# Fitting a nanobody to the strand edge and loops of RlmH

The target is RlmH, the 23S rRNA (pseudouridine(1915)-N(3))-methyltransferase from Eubacteriales, an enzyme that methylates ribosomal RNA. The binder is a nanobody, and it covers a surface made of an exposed strand, the start of the helix that follows it, and several neighbouring loops. That surface is mixed: a lysine and a glutamate supply charge, a few isoleucines and leucines supply grease, and the strand offers its backbone for pairing. Every structure and ranking below was computed; nothing was measured in an assay.

Target sequence: MQIKLIVVGNVKETFYQNKIEEFQKQINKKISIQLICLKDESIPKQTSETVIRKIKETEGEKILSQIQNTDYVAALCIDGKKMDNSKIKKSIATAEQRGKSSIAFVIGGSLGLSDAVVKRADEKISFSNMTFPHQLMRVMLMEVLADTICGK

Starting nanobody: QVQLQESGGGLVQAGGSLRLSCAASGRTSSLSAMGWFRQAPGKEREFVATVNLIRDYTVYADFVKGRFTLSRDNAKNMVYLQMNSLKPEDTAVYYCGASTSGQVMRRKGPVSYWGQGTQVTVSS

This is the structural model for those sequences.
């Protein structure tokens, strides 16, 4: 079983970059994890719902190109099921039970995930009813993954 | 907590203009977005325009078609909605909304705080 983490956009803060590297090293001691960072699309300073939807669709196509039929896909959405260590363990177990080669956690850009990505997902997950900055969400997800896989 | 206070509503003839204002007070440093929604009688509250305060971009509902312009005064914690070429269909209660989320505030879900609303009535 492998973990993929597919994210849109770059982490600019050095502190967050270091935390991501630290958690990735911890997780890799127990299970293979691949971090796939995709470039986000530019957002016009003045824009519309139609343009925003097109940008999300473009980002979604990039995400889907990284997903294989053998991936169990968990998409981070505000309306997803709350995530904790127990939920992650269940998701990994479900992926293994279905014969999947990997579990892919997907975090969209600041605009959120396209409908196509959500439709592909095997489940939707969330950290809370509140949303967090997208750069922080990947750090928080990796912390929970490290605690779940490596912690006691 | 954040409190939002709208002003600037009123009665105007079709083709006319109004400027709505929203003042934010309280712990405003936690806000990531501010904007406007509207609700006509018997209809659901719908998105009009929002600004993302973190990435500094503004999203307009497609029905706006360039008639409305959202602007802000960060020093005063104010956002404004300049509404031009008003139509009777624009008649609604206009609500200021604010969010602590980093996501685009285009639906009620991401909205953390609401104002009381201000009535806009456009006569033919």
């Amino acid at each position: 079983m492998q973990i993929k983490l597919i994210v849109v956009g770059n982490v600019k803060e050095t502190f967050y970059q270091n935390k991501i590297e630290e958690f990735q090293k911890q997780i890799n001691k127990k299970i293979s994890i691949q971090l796939i960072c995709l470039k986000d699309e530019s957002i016009p300073k003045q824009t519309s719902e139609t343009v925003i939807r097109k940008i999300k669709e473009t980002e979604g196509e990039k995400i889907l190109s990284q997903i294989q039929n053998t991936d169990y896909v968990a998409a981070l959405c505000i309306d997803g099921k709350k995530m904790d260590n127990s939920k992650i363990k269940k998701s990994i177990a479900t992926a293994e039970q279905r014969g999947k080669s990997s579990i892919a956690f997907v975090i969209g850009g600041s605009l959120g995930l396209s409908d196509a990505v959500v439709k592909r997902a095997d489940e939707k997950i969330s950290f809370s009813n509140m949303t967090f900055p997208h750069q922080l969400m990947r750090v928080m997800l990796m912390e929970v993954l490290a605690d779940t896989i490596c912690g006691k | 907590q954040v409190q939002l206070q709208e002003s600037g509503g009123g009665l105007v003839q079709a083709g006319g203009s109004l400027r709505l204002s929203c003042a934010a007070s309280g712990r405003t440093s936690s806000l990531s977005a501010m904007g406007w929604f509207r609700q006509a009688p018997g209809k659901e509250r719908e998105f009009v325009a929002t600004v993302n305060l973190i990435r500094d971009y503004t999203v307009y509902a497609d029905f706006v078609k360039g008639r409305f312009t959202l602007s802000r005064d960060n020093a005063k914690n104010m956002v404004y909605l300049q509404m031009n070429s008003l139509k009777p269909e624009d008649t609604a209660v206009y609500y200021c909304g604010a969010s602590t989320s980093g996501q685009v505030m285009r639906r009620k879900g991401p909205v953390s705080y609401w104002g009381q609303g201000t009535q806009v009535t456009v006569s033919s």

Numbering runs sequentially along each chain, so the nanobody numbers are not Kabat or IMGT positions.

In the starting model, CDR2 of the binder did much of the work. Binder Thr58 and Tyr60 paired backbone to backbone with the target strand around Thr47, while binder Val59 packed against target Thr47, Ser48, Glu49 and Ile52. Next to them, binder Asp56 formed a salt bridge with target Lys45, binder Tyr57 lay on target Ile43 and Lys45, and binder Arg55 reached target Ser110. CDR3 added lighter contacts through binder Gln103 to target Thr131 and binder Val104 to target Leu111.

Each trial was compared with the baseline, meaning the best design so far. At first that was the starting nanobody.

## 1. Y57G + T58A

Both swaps were in CDR2 of the binder. Tyr57 packed on target Ile43 and Lys45, and Thr58 paired through its backbone with target Lys45 and Thr47. The double variant ranked far worse, so the baseline stayed put. The model could not settle on a reliable placement for either new residue. Losing the large aromatic side chain at 57 probably hurt, though the two swaps can't be separated.

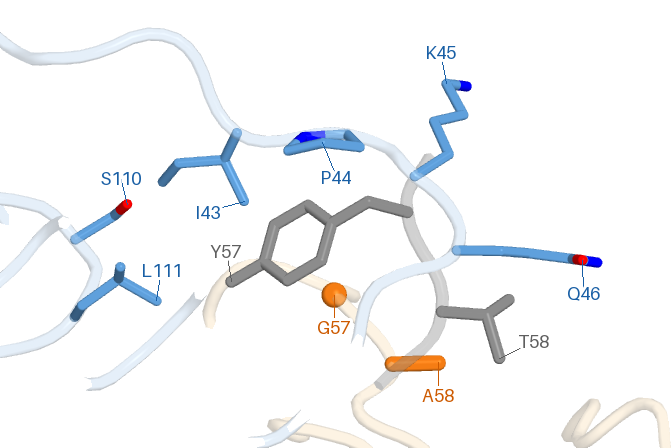
Y57G + T58A in the binder, with the old side chains in gray, the new ones in orange and target residues including Ile43, Lys45 and Leu111 in blue. Dashes in these pictures mark polar contacts in a single prediction; the text counts only contacts that most of the models share.

## 2. D56E + G102L

Binder Asp56, in CDR2, held a salt bridge with target Lys45. Binder Gly102, in CDR3, only grazed target Ser110 and Thr131. Predicted affinity fell sharply with the pair in place, and the baseline was kept. Neither new side chain had a dependable position. Glutamate keeps the negative charge, so charge alone doesn't explain the result; the added length at 56, the bulk at 102, or both may have been at fault.

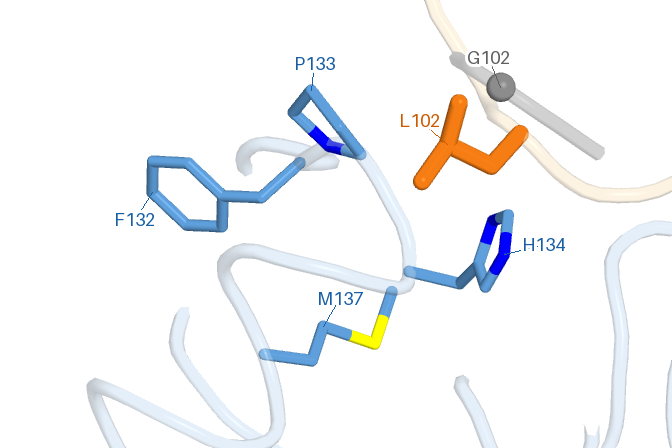
G102L in the binder, near target Phe132, Pro133, His134 and Met137.

## 3. D56Y + Y57V

This trial changed two neighbours in CDR2: Asp56, the salt-bridge partner of target Lys45, and Tyr57, which rested on target Ile43 and Lys45. The modelled interaction became much weaker, leaving the baseline as it was. Again the model gave no trustworthy contacts for the new residues. The swaps removed a negative charge facing a lysine and an aromatic ring at once, and either loss could plausibly matter.

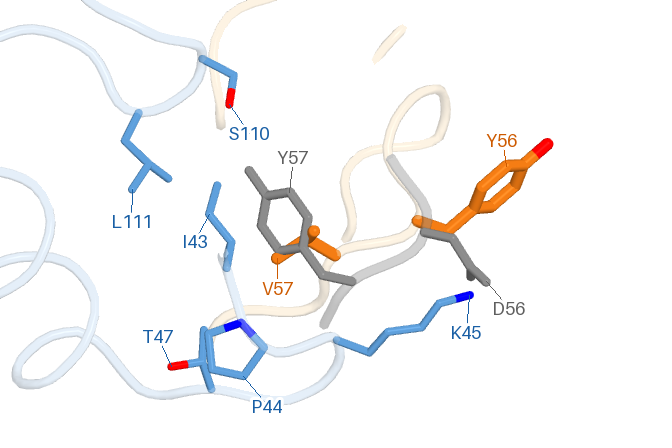
D56Y + Y57V in the binder, with target residues including Ile43, Lys45 and Thr47.

## 4. Y57W

Here Tyr57 was changed alone, trading one aromatic residue for a larger one over target Ile43 and Lys45. The swap was predicted to be very harmful, and the baseline did not move. Tryptophan could not be placed with confidence. Since it is also aromatic, the likelier problem is its size or its lack of tyrosine's hydroxyl.

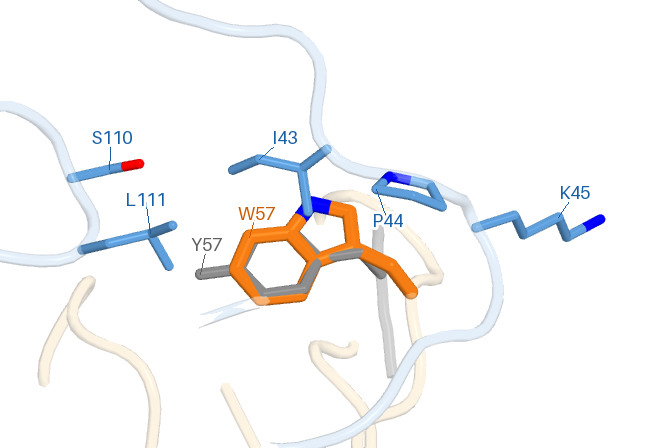
Y57W in the binder, beside target Ile43, Pro44, Lys45, Ser110 and Leu111.

## 5. Y57E + G102D

Binder Tyr57 still packed on target Ile43 and Lys45, and binder Gly102 still made only slight contact with target Ser110 and Thr131. Both positions received an acid. The variant ranked worse, a plain loss, and was not carried forward. No reliable contacts emerged for either acid. A negative charge near target Lys45 might have looked attractive, but it evidently did not make up for whatever the pair of swaps cost.

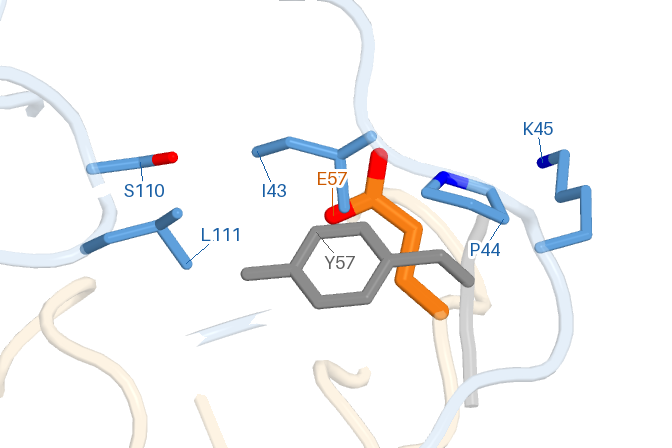
Y57E in the binder, beside target Ile43, Pro44, Lys45, Ser110 and Leu111.

## 6. V59H

Binder Val59, in CDR2, packed on target Thr47, Ser48, Glu49 and Ile52. Histidine is bigger and more polar. The modelled interface deteriorated badly, and the baseline held. The histidine had no steady modelled position, which suggests that this spot suits a small, greasy side chain.

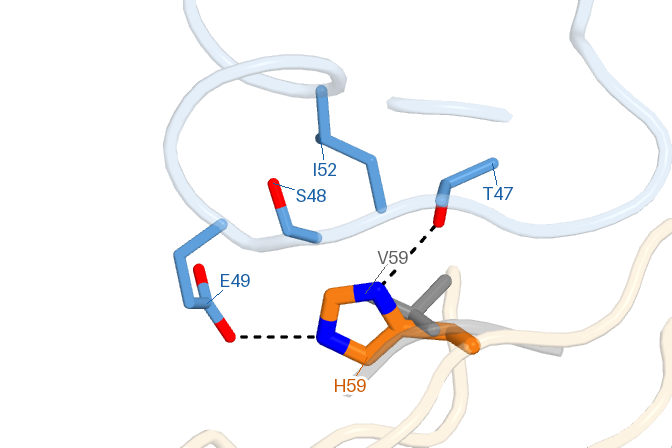
V59H in the binder, against target Thr47, Ser48, Glu49 and Ile52.

## 7. Q103Y + V104M

Both swaps fell in CDR3, where binder Gln103 packed on target Thr131 and binder Val104 on target Leu111. The modelled interface improved, and this double variant became the new baseline. Tyr103 now packed on target Ser110 and His134. Met104 touched target Ile52 and Leu111, and its backbone hydrogen-bonded with that of target Ser110. Elsewhere, binder Arg55 gained a hydrogen bond to the backbone of target Glu41 and packing on target Ile43. Larger side chains in CDR3 probably filled more of the surface, but this trial does not say which swap mattered more.

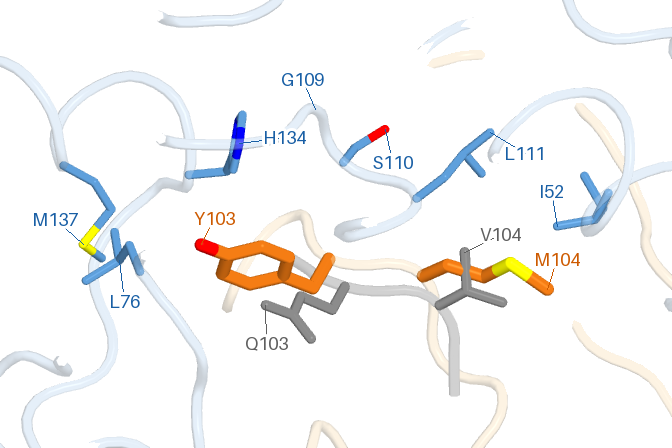
Q103Y + V104M in the binder, with target residues including Ile52, Ser110, Leu111 and His134.

## 8. V59S

Binder Val59 came up again, still resting on target Thr47, Ser48, Glu49 and Ile52. Serine is small like valine, but polar. Predicted affinity fell, and the baseline was retained. Ser59 kept only its contact with target Thr47, and the hydrogen bond from binder Tyr60 to target Gln46 disappeared. The loss of greasy surface is the likely reason.

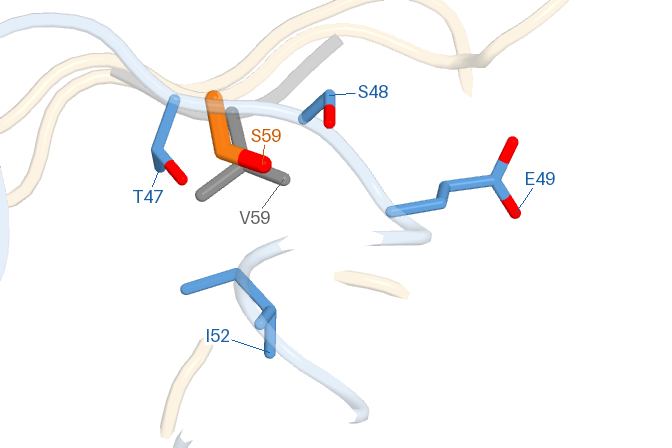
V59S in the binder, against target Thr47, Ser48, Glu49 and Ile52.

## 9. R55F + Y103W

By now binder Arg55 had a salt bridge with target Asp40, hydrogen bonds to target Ser110 and the backbone of target Glu41, and packing on target Ile43. Binder Tyr103 packed on target Ser110 and His134. With both replaced, the design ranked far worse, and the baseline survived. The model was unsure where either new ring belonged. Phenylalanine cannot supply arginine's positive charge, a probable part of the damage, though the tryptophan may have contributed.

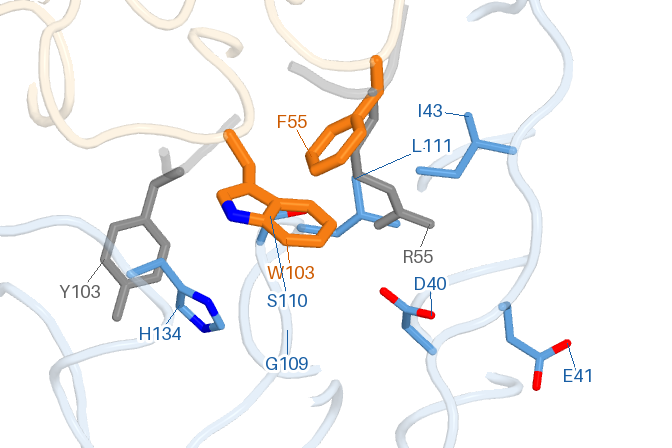
R55F + Y103W in the binder, laid onto the earlier design's pose, with target residues including Asp40, Glu41, Ser110 and His134.

## 10. N52H + R106I

Binder Asn52, in CDR2, had no steady contact with the target. Binder Arg106, in CDR3, packed on target Glu49 but also sat near target Lys56, a like charge. Together the swaps were predicted to be helpful, and the variant became the baseline. His52 packed on target Ser110, Ile106 on target Ile52, and binder Pro110 on target Ile78. Some contacts went the other way: Val59 lost target Glu49, and Met104 lost the side-chain packing on target Ile52 and Leu111. Relief from the like charge is a reasonable guess at the cause, but the two swaps were never tested apart.

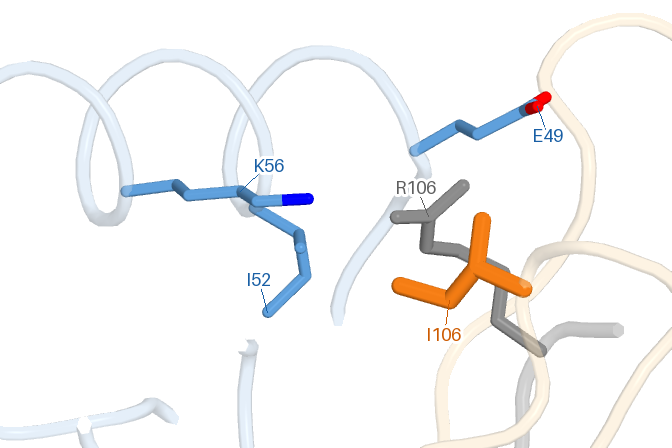
R106I in the binder, near target Glu49, Ile52 and Lys56.

## 11. M104V

This swap put valine, the starting residue, back at binder position 104, now alongside Tyr103. Met104 had kept only its backbone hydrogen bond with target Ser110. The modelled interaction got stronger, and the variant was adopted as the baseline. Val104 kept that bond and packed on target Leu111. Meanwhile, binder His52 lost target Ser110, binder Tyr57 lost target Leu111 and binder Ile106 lost target Ile52. With more contacts lost than gained, the contact picture does not really explain the improvement.

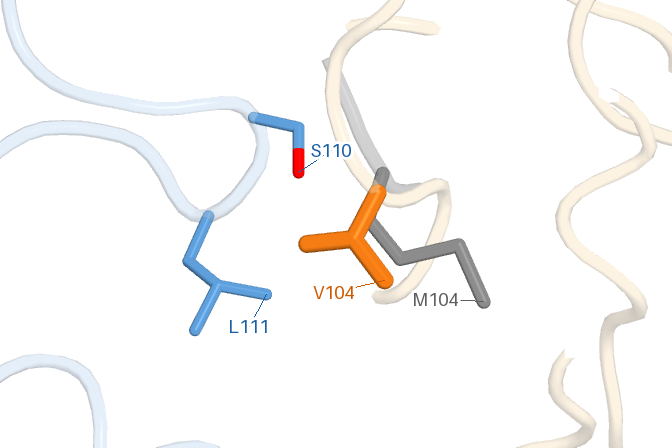
M104V in the binder, beside target Ser110 and Leu111.

## 12. V59N + S101Q

Binder Val59 now packed on target Thr47, Ser48 and Ile52, while binder Ser101, in CDR3, paired backbone to backbone with target His134. The double swap ranked far worse, and the baseline was unaffected. Neither new residue could be positioned reliably. Asparagine is polar, which fits poorly with a spot where valine was packing, but the change at 101 may share the blame.

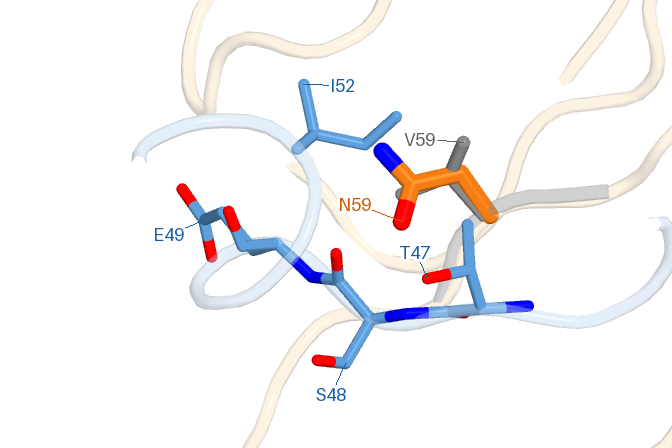
V59N in the binder, laid onto the earlier design's pose, against target Thr47, Ser48, Glu49 and Ile52.

## 13. R55N

Binder Arg55 was changed alone this time. It held the salt bridge with target Asp40, the hydrogen bonds to target Ser110 and the backbone of target Glu41, and the packing on target Ile43. The swap was predicted to be severely harmful, so the baseline remained. Asn55 made only faint contact with target Ser110. Asparagine is shorter and uncharged, so it probably could not replace what arginine did near target Asp40.

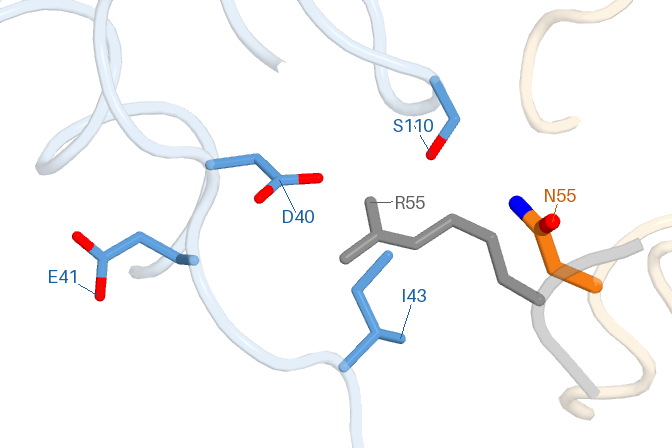
R55N in the binder, near target Asp40, Glu41, Ile43 and Ser110.

## 14. T100I + I106M

Both CDR3 residues had weak contacts: binder Thr100 brushed target Thr131 and Phe132, and binder Ile106 brushed target Ile52. The pair was predicted to be harmless, ranking about level with the baseline, which was left in place. Ile100 packed on target Thr131 and Met106 on target Glu49 and Ile52, but binder Tyr103 lost its contact with target Ile78. The gains and the loss may simply have offset each other.

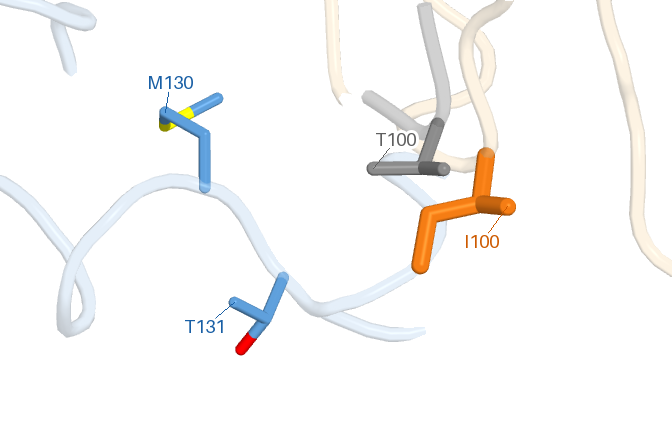
T100I in the binder, near target Met130 and Thr131.

## 15. R107N + P110D

Binder Arg107, in CDR3, formed a salt bridge with target Glu49, and binder Pro110 packed on target Ile78. The modelled interaction got weaker with both replaced, and the baseline stood. Asn107 hydrogen-bonded to target Arg53 instead, while Asp110 scarcely met target Ile78. Binder Arg55 also lost its contacts with target Glu41 and Ile43, and binder Ser101 its backbone pairing with target His134. Giving up a salt bridge and a greasy contact would plausibly cost affinity, in shares unknown.

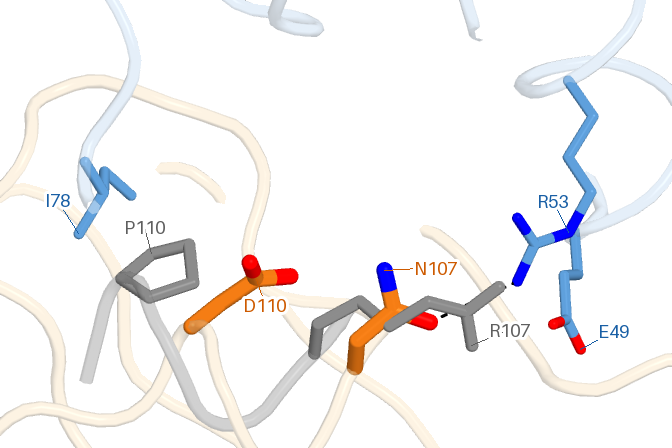
R107N + P110D in the binder, near target Glu49, Arg53 and Ile78.

## The best design

The best design was the variant from trial 11. It differs from the starting nanobody by N52H, Q103Y and R106I, and it ranked far better than that start. Confidence in its modelled interface is moderate.

Final nanobody: QVQLQESGGGLVQAGGSLRLSCAASGRTSSLSAMGWFRQAPGKEREFVATVHLIRDYTVYADFVKGRFTLSRDNAKNMVYLQMNSLKPEDTAVYYCGASTSGYVMIRKGPVSYWGQGTQVTVSS

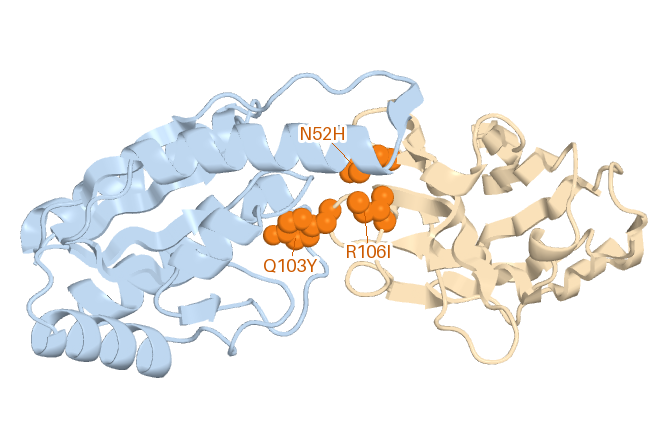
The whole final complex, with the target in pale blue, the binder in pale orange and the side chains that differ from the start as orange spheres.

## What this target wants from a binder

The predictions favor keeping tyrosine at binder position 57, over target Ile43 and Lys45. Tryptophan failed there alone, and glycine, valine and glutamate failed in company. Position 59 favors a small, greasy side chain against the target strand: histidine and serine each ranked worse alone, as did asparagine in a pair.

Position 55 favors arginine, which can meet target Asp40 and Glu41; asparagine alone was very costly. Aspartate at 56 suits target Lys45, and arginine at 107 suits target Glu49, but both were tested only alongside other swaps.

In CDR3, tyrosine at 103 looks useful near target Ser110 and His134, though it arrived with a partner. Valine beat methionine at 104 once that tyrosine was present. Position 106 seems to accept a greasy residue, whether isoleucine or methionine.

What to avoid, on these predictions, is polar replacements at 59, loss of the positive charge at 55, and any resizing of the ring at 57. Bulk or charge at 102 is a more tentative warning, since glycine there was never changed alone.